# Fitting a minibinder to an aromatic helix on a pterin kinase

A tryptophan stands at one end of a run of greasy side chains on a helix of 2-amino-4-hydroxy-6-hydroxymethyldihydropteridine diphosphokinase from Coriobacteriales. This enzyme was the target of a 63-residue minibinder, varied by a script. Every structure and binding effect described here was predicted by computer, and none was measured.

Target sequence: MRVHDVAGFTQFLNGFWAIARPQPRRAFVALGSNMGKRLDNIRAAKNLIAEIPMTCVSNCSRIYESEPAYEKRQEPFANAVIEIKTELAPLILLDQLLEVENKLGRNRTKSARPNGPRVIDCDLIWMDGEVHGGERLRLPHPNLGERDFVLVPLEDLMHDPARFFRYEGVDVKEPEDRYGHVVGELGSL

Starting binder: MKKRIYEERIPKYFKDAMELAAKKFGFYLDDDGDYVFETDDFEVTISPADDGSGDYLFIAYEL

Here is the predicted structure of the unmutated complex.
Amino acid sequence: MRVHDVAGFTQFLNGFWAIARPQPRRAFVALGSNMGKRLDNIRAAKNLIAEIPMTCVSNCSRIYESEPAYEKRQEPFANAVIEIKTELAPLILLDQLLEVENKLGRNRTKSARPNGPRVIDCDLIWMDGEVHGGERLRLPHPNLGERDFVLVPLEDLMHDPARFFRYEGVDVKEPEDRYGHVVGELGSL
Amino acid sequence: MKKRIYEERIPKYFKDAMELAAKKFGFYLDDDGDYVFETDDFEVTISPADDGSGDYLFIAYEL
């Protein structure tokens, strides 16, 4: 470098990039499927998430079977949670997760029933350092503390997820007060 | 004549972080919509890469 003030230019670069180059952050994504080949759908979603720019999958839970949580008249779910590290902002990551769902054939027509059958769900449930209450994105996920099909797989990824998320401000319900009860293990991711 | 002394690509996914940094350092928008920062010793521009990526190029020039 050939500037008169090399130290000043270097200090400027360091300061600029400290803001303009985000560091990777830990996040959890919940995966669910109750249509088609459920385990294949879960594994395909994980593989596509690993291809998201500036993102890697750092850990995976086992795949569990659960009862439907809210709309009871549908097939049982396969559920898992994955841990990712990402440099993406939360809304950009959300857009990438929606694209994964689209690639795997999730139907979002206005005729689709809320909480109904899904080829695949990829829900961003928590991201380190992020609290969002917006229309498009709520972090931590507002229903995290009542979802057995999220909290049980999280036990594969971290020590005492109930305690951790209570410190994060989540109202974590006792097992008997949860929805979408895990009824068995189906395999690995 | 300006001599390029530094160049780095900014991925499109970091646009919000880039704009925050540009604002904090006092970059201005020129007539072409590019971000510009000038001192007595160097100038920086941030402009679209224009290669279909949606990325930006951060280029510094010695004055």

That tryptophan, target W17, shared its helix with F9, F12, L13, F16 and I19, and a strand carrying V131, H132 and G133 lay nearby. Each mutant was made from, and compared with, the best design so far.

## F27E

For the F27E mutant, binding to the target probably deteriorated sharply. Binder F27, in a loop, had rested against target F12 and F16, whereas the mutant could not be placed with confidence. A carboxylate is costly to bury among phenyl rings, which may explain the loss.

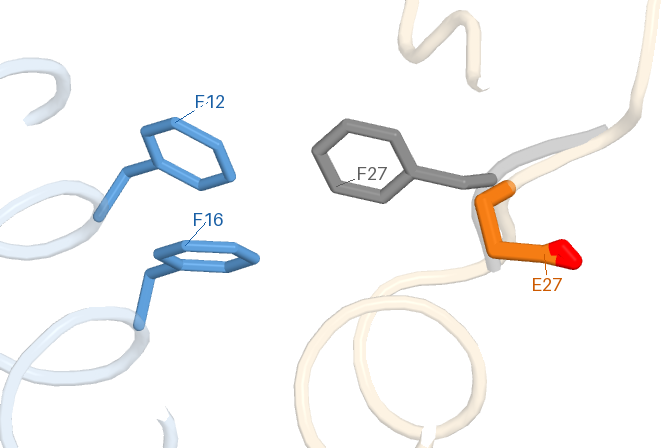
F27E overlaid on the earlier pose near target F12 and F16, with the old side chain gray, the new one orange and target residues blue. These views use one predicted model apiece and draw its polar contacts as dashes; a bond that most other predictions lack is treated as absent in the text.

## E8I

The sequence containing E8I was predicted to bind much more loosely. Binder E8, on the first strand, had lain against target W17 and formed a salt bridge with R21. No reliable pose emerged with isoleucine, which perhaps gave up the charge pair without the reach to replace it.

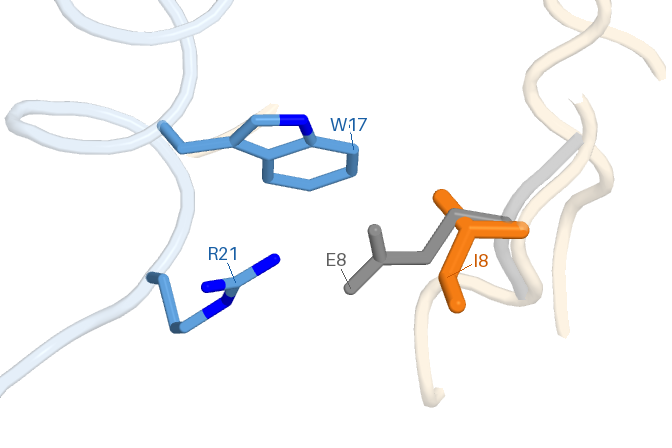
E8I overlaid on the earlier pose, with target W17 and R21.

## M18L and L20E

For M18L with L20E, the predicted outcome was a loss of affinity. In the binder's helix, M18 had only grazed target F16 and A20, while leucine settled against F16. E20 still met target I19, as L20 had, but set a charge beside a hydrocarbon. Binder I5 and F14 also lost touch with target M1 and P22, respectively. Neither substitution could be blamed alone.

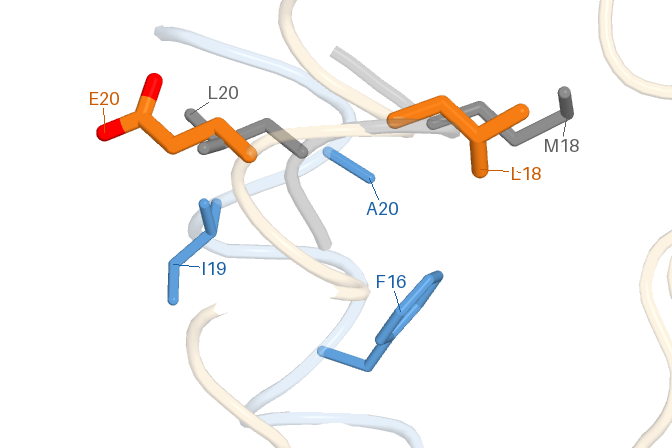
M18L and L20E, with target F16, I19 and A20.

## E8W and F14M

The mutant with E8W and F14M had far higher predicted affinity and became the best design so far. W8 gave up the salt bridge but spread across target L13, F16, W17, R21 and H132, hydrogen-bonding to the last. In a binder loop, F14 had touched target P22, M54 and E87, whereas M14 lay against A20 and R21.

The pose shifted, and binder Y6 exchanged its hydrogen bond to target W17 for one to H132. A broad indole plausibly suited the space between the target's helix and strand, although the credit belonged to the pair.

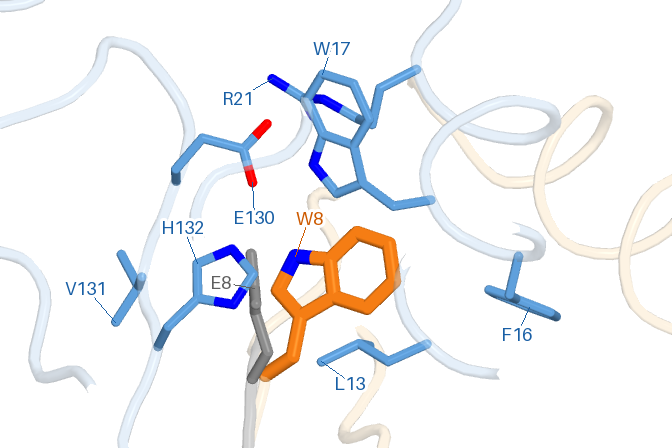
E8W, with the old binder overlaid on the new pose, among target L13, F16, W17, R21 and H132.

## A17G and F58P

With A17G and F58P, binding probably weakened greatly, and the pose became uncertain. Binder A17 had touched target A20, and F58, on the fifth strand, had nestled among target F9, F12, L13 and F16. Glycine tends to loosen helices and proline interrupts strands, so either could have contributed.

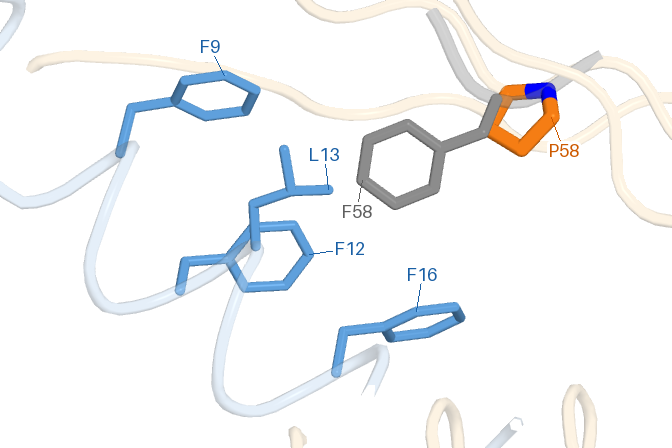
F58P, with target F9, F12, L13 and F16.

## F37W

The sequence containing F37W was expected to bind far less tightly. Binder F37, on the third strand, had leaned on target F12, but the mutant found no dependable placement. The larger ring may not have fitted.

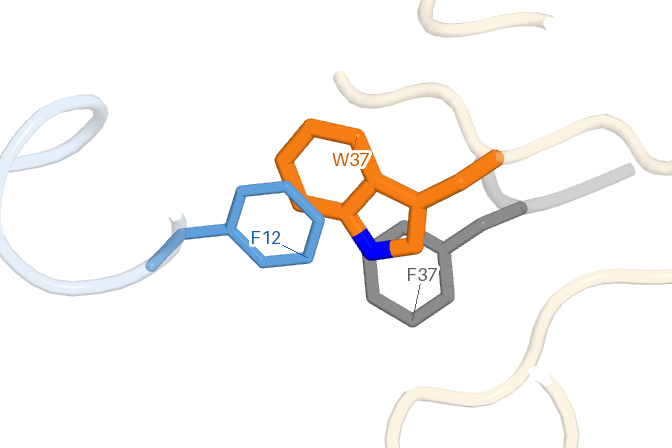
F37W beside target F12.

## K24R and F58I

K24R with F58I brought a large predicted loss of affinity and no trustworthy pose. Binder K24 had lain along target I19, and arginine kept its charge. Isoleucine kept position 58 greasy but removed the flat ring from the target's phenylalanine cluster. That seemed the more drastic change, though the two were not separated.

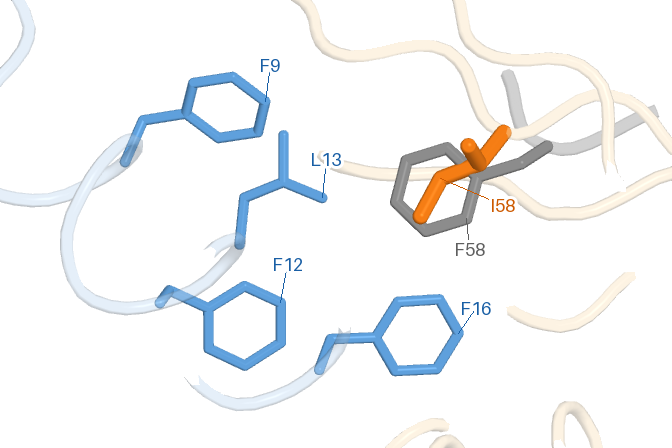
F58I, with target F9, F12, L13 and F16.

## F58V

Mutant F58V had much lower computed affinity than the best design so far, again without a clear pose. Here the removal of the binder's ring was enough by itself. Like proline and isoleucine, valine was presumably too small to span target F9, F12, L13 and F16.

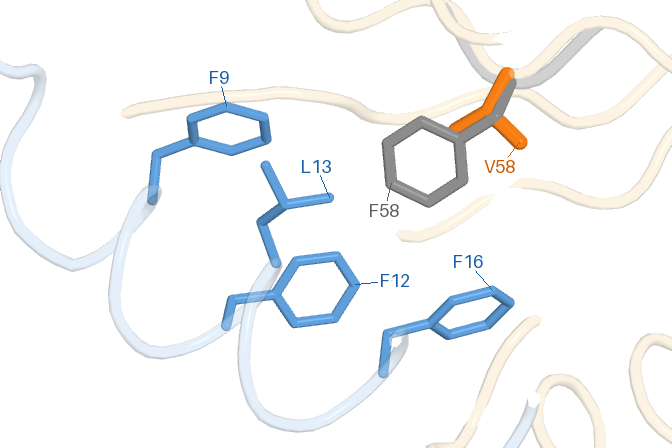
F58V overlaid on the earlier pose, with target F9, F12, L13 and F16.

## E7R and F25M

For the mutant with E7R and F25M, binding probably deteriorated markedly. Binder E7 had made a backbone hydrogen bond with target G133, but R7 merely brushed E130, V131 and H132. M25, in the binder's helix, kept the contacts of F25 with target F12, G15, F16 and I19. Binder Y6 lost its hydrogen bond to target H132, and W8 left target L13. This suggested trouble along the first strand without clearing F25M.

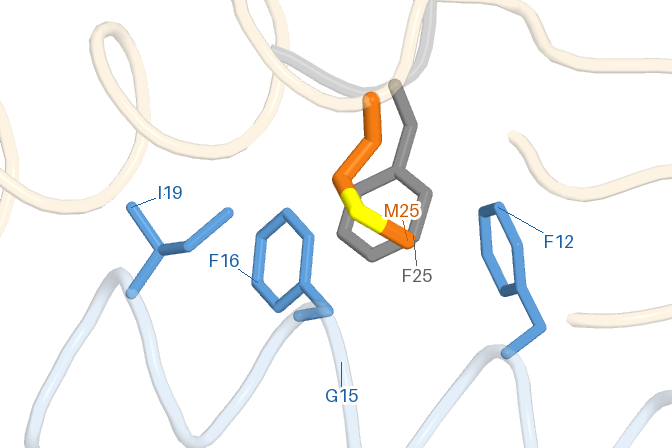
F25M, with target F12, G15, F16 and I19.

## M18F

The sequence containing M18F was predicted to bind more tightly and was carried forward as the best design so far. Where the binder's methionine had skimmed target F16, phenylalanine sat firmly against it. Binder Y6 also gained target L91 and released G134. Leucine had reached F16 too, in a mutant complicated by L20E, so an advantage from ring meeting ring remained an inference.

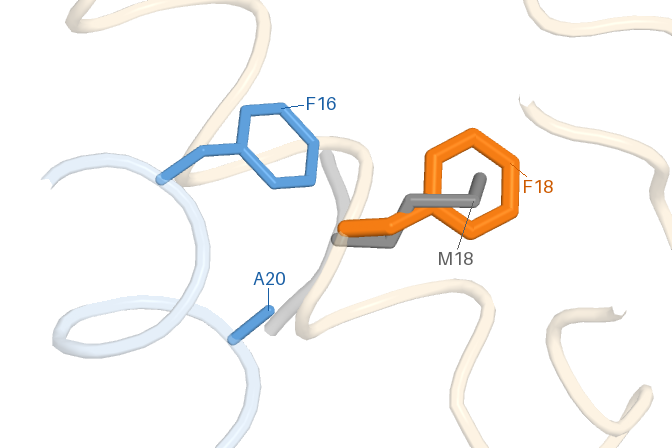
M18F, with target F16 and A20.

## E7K

For E7K, the predicted outcome was a steep loss of affinity, and the binder had no settled position. Its bond from E7 to target G133 had used the backbone, which lysine also possesses. The contacts therefore did not explain the result, although the reversed charge may have mattered.

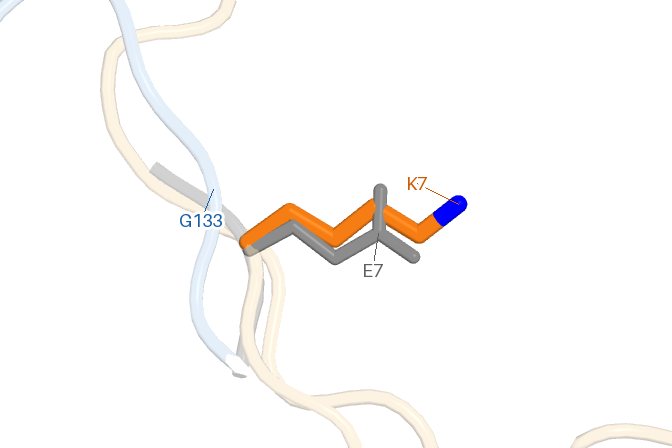
E7K overlaid on the earlier pose, with target G133.

## I46V

Mutant I46V had lower predicted affinity than the best design so far. Binder I46, on the fourth strand, had reached target F16, whereas valine made no lasting contact. One carbon fewer apparently left it too short.

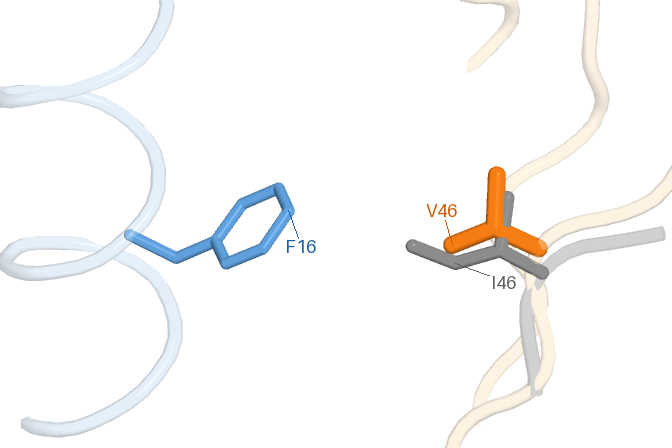
I46V beside target F16.

## E7Q and D41N

With E7Q and D41N, binding probably fell off severely, and no convincing pose remained. Binder E7 had been paired with target G133, while D41, in a loop, had been only lightly in touch with target V6 and A7. Each substitution neutralized an acid while preserving its shape, and their effects could not be separated.

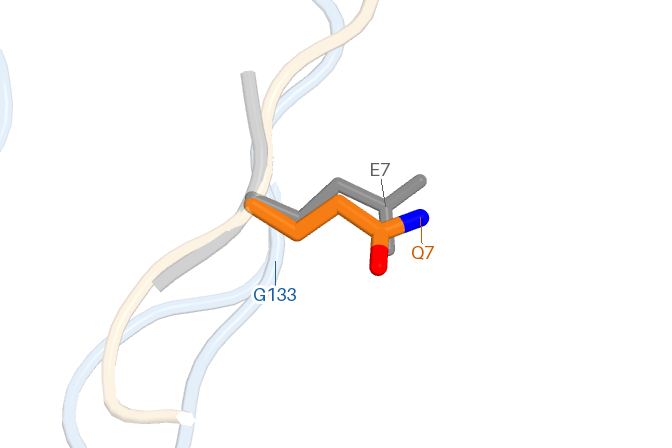
E7Q overlaid on the earlier pose, with target G133.

## F27Y

The sequence containing F27Y was modelled as binding more loosely. Unlike binder F27, tyrosine held no stable contact with target F12 or F16. Binder F37 and V44 picked up target F16 and F9, respectively, but W8 lost its hydrogen bond to target H132. Together with F27E, this suggested that polar groups were unwelcome here.

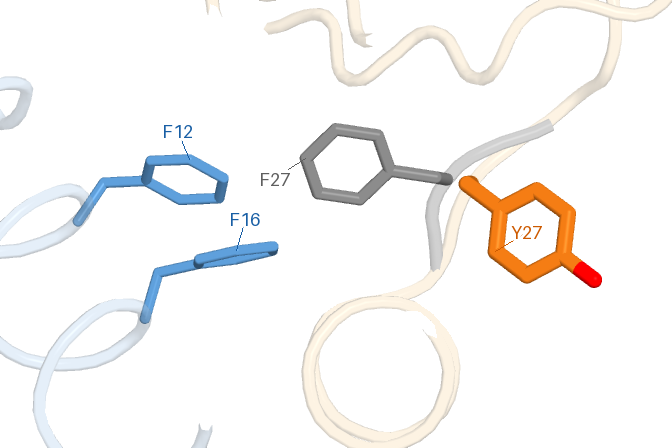
F27Y, with target F12 and F16.

## Y6L and W8H

Y6L with W8H gave a large predicted drop in affinity and left the pose unresolved. Binder Y6 had lain among target F9, L13, L91 and H132, hydrogen-bonding to H132. W8 had covered target L13, F16 and W17 and bonded to E130 and H132. Leucine lacks the hydroxyl and histidine offers less surface, so either could have been responsible.

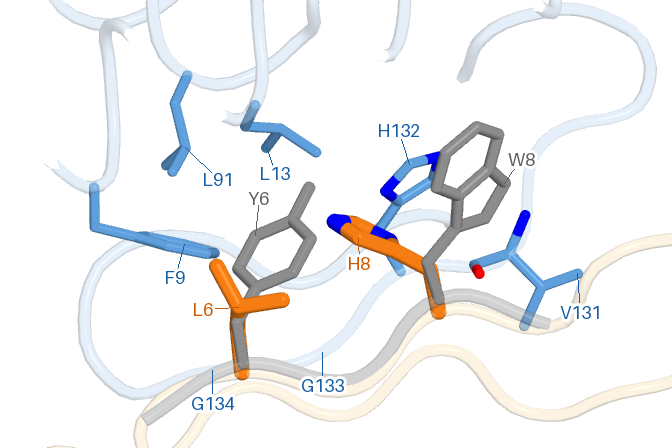
Y6L and W8H overlaid on the earlier pose, with target F9, L13, L91 and H132.

## Y6S

Mutant Y6S had far lower expected affinity than the best design so far and could not be positioned reliably. Serine retained a hydroxyl, but probably could neither fill the space by target F9, L13 and L91 nor reach H132 as the binder's tyrosine had.

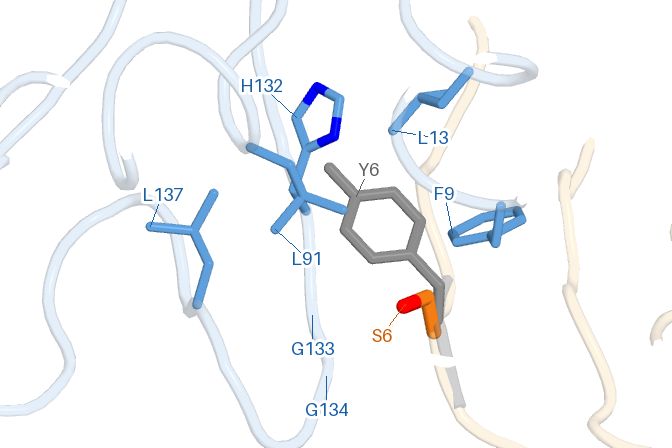
Y6S overlaid on the earlier pose, with target F9, L13, L91 and H132.

## E7N

For the E7N mutant, binding probably deteriorated greatly. The backbone bond to target G133 gave way to glancing contact with V131, H132 and G133, and binder R9 no longer rested on target V131. Every replacement of E7 had removed its negative charge, which may have helped hold the strands together, though the contacts did not show how.

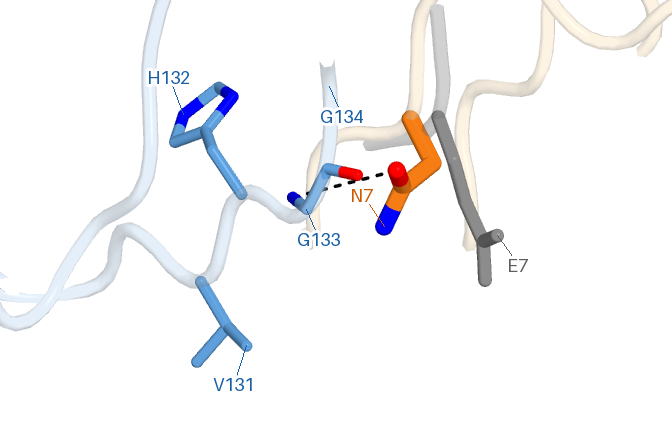
E7N, with target V131, H132, G133 and G134.

## V44A

The sequence containing V44A was predicted to bind much more weakly. Alanine, on the binder's fourth strand, still touched target F12 as valine had. However, binder F18, L20 and F42 lost their contacts with target F16, I19 and G8, respectively. The smaller side chain may have left a cavity that unsettled the surrounding surface.

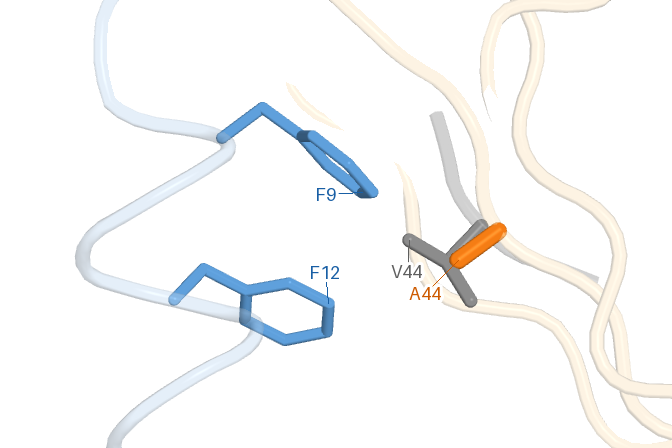
V44A, with target F9 and F12.

## The resulting design

The best design overall carried E8W, F14M and M18F. It had a confidently modelled interface and was predicted to bind far better than the starting binder.

Final binder: MKKRIYEWRIPKYMKDAFELAAKKFGFYLDDDGDYVFETDDFEVTISPADDGSGDYLFIAYEL

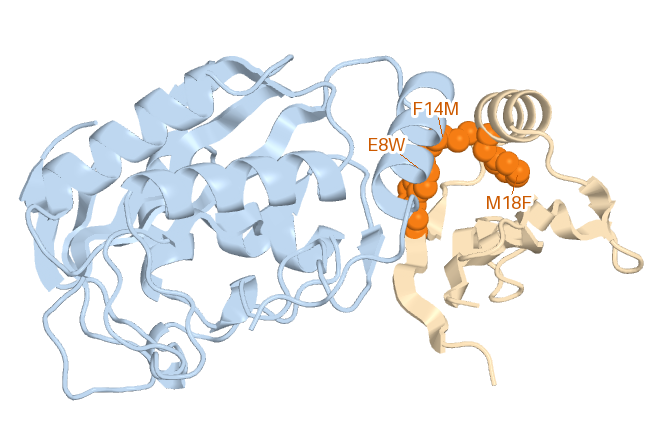
The final complex, with the target pale blue, the binder pale orange and side chains that differ from the start as orange spheres.

## What the target asks of a binder

The predictions favored a closely fitted nonpolar cover for target F9, F12, L13 and F16. This meant phenylalanine at binder positions 18, 27, 37 and 58, supported by I46 and V44. Shortening those supports, removing the ring at 58, enlarging it at 37 or adding polarity at 27 was disfavored.

They also favored large aromatics able to hydrogen-bond at binder positions 6 and 8, where tyrosine and tryptophan linked the target's helix to H132. W8 was only ever introduced together with M14, which lay by target A20 and R21. Alongside them, binder E7 and R9 paired through their backbones with target G133 and V131. The predictions favored keeping glutamate at position 7 and avoiding basic or amide side chains there.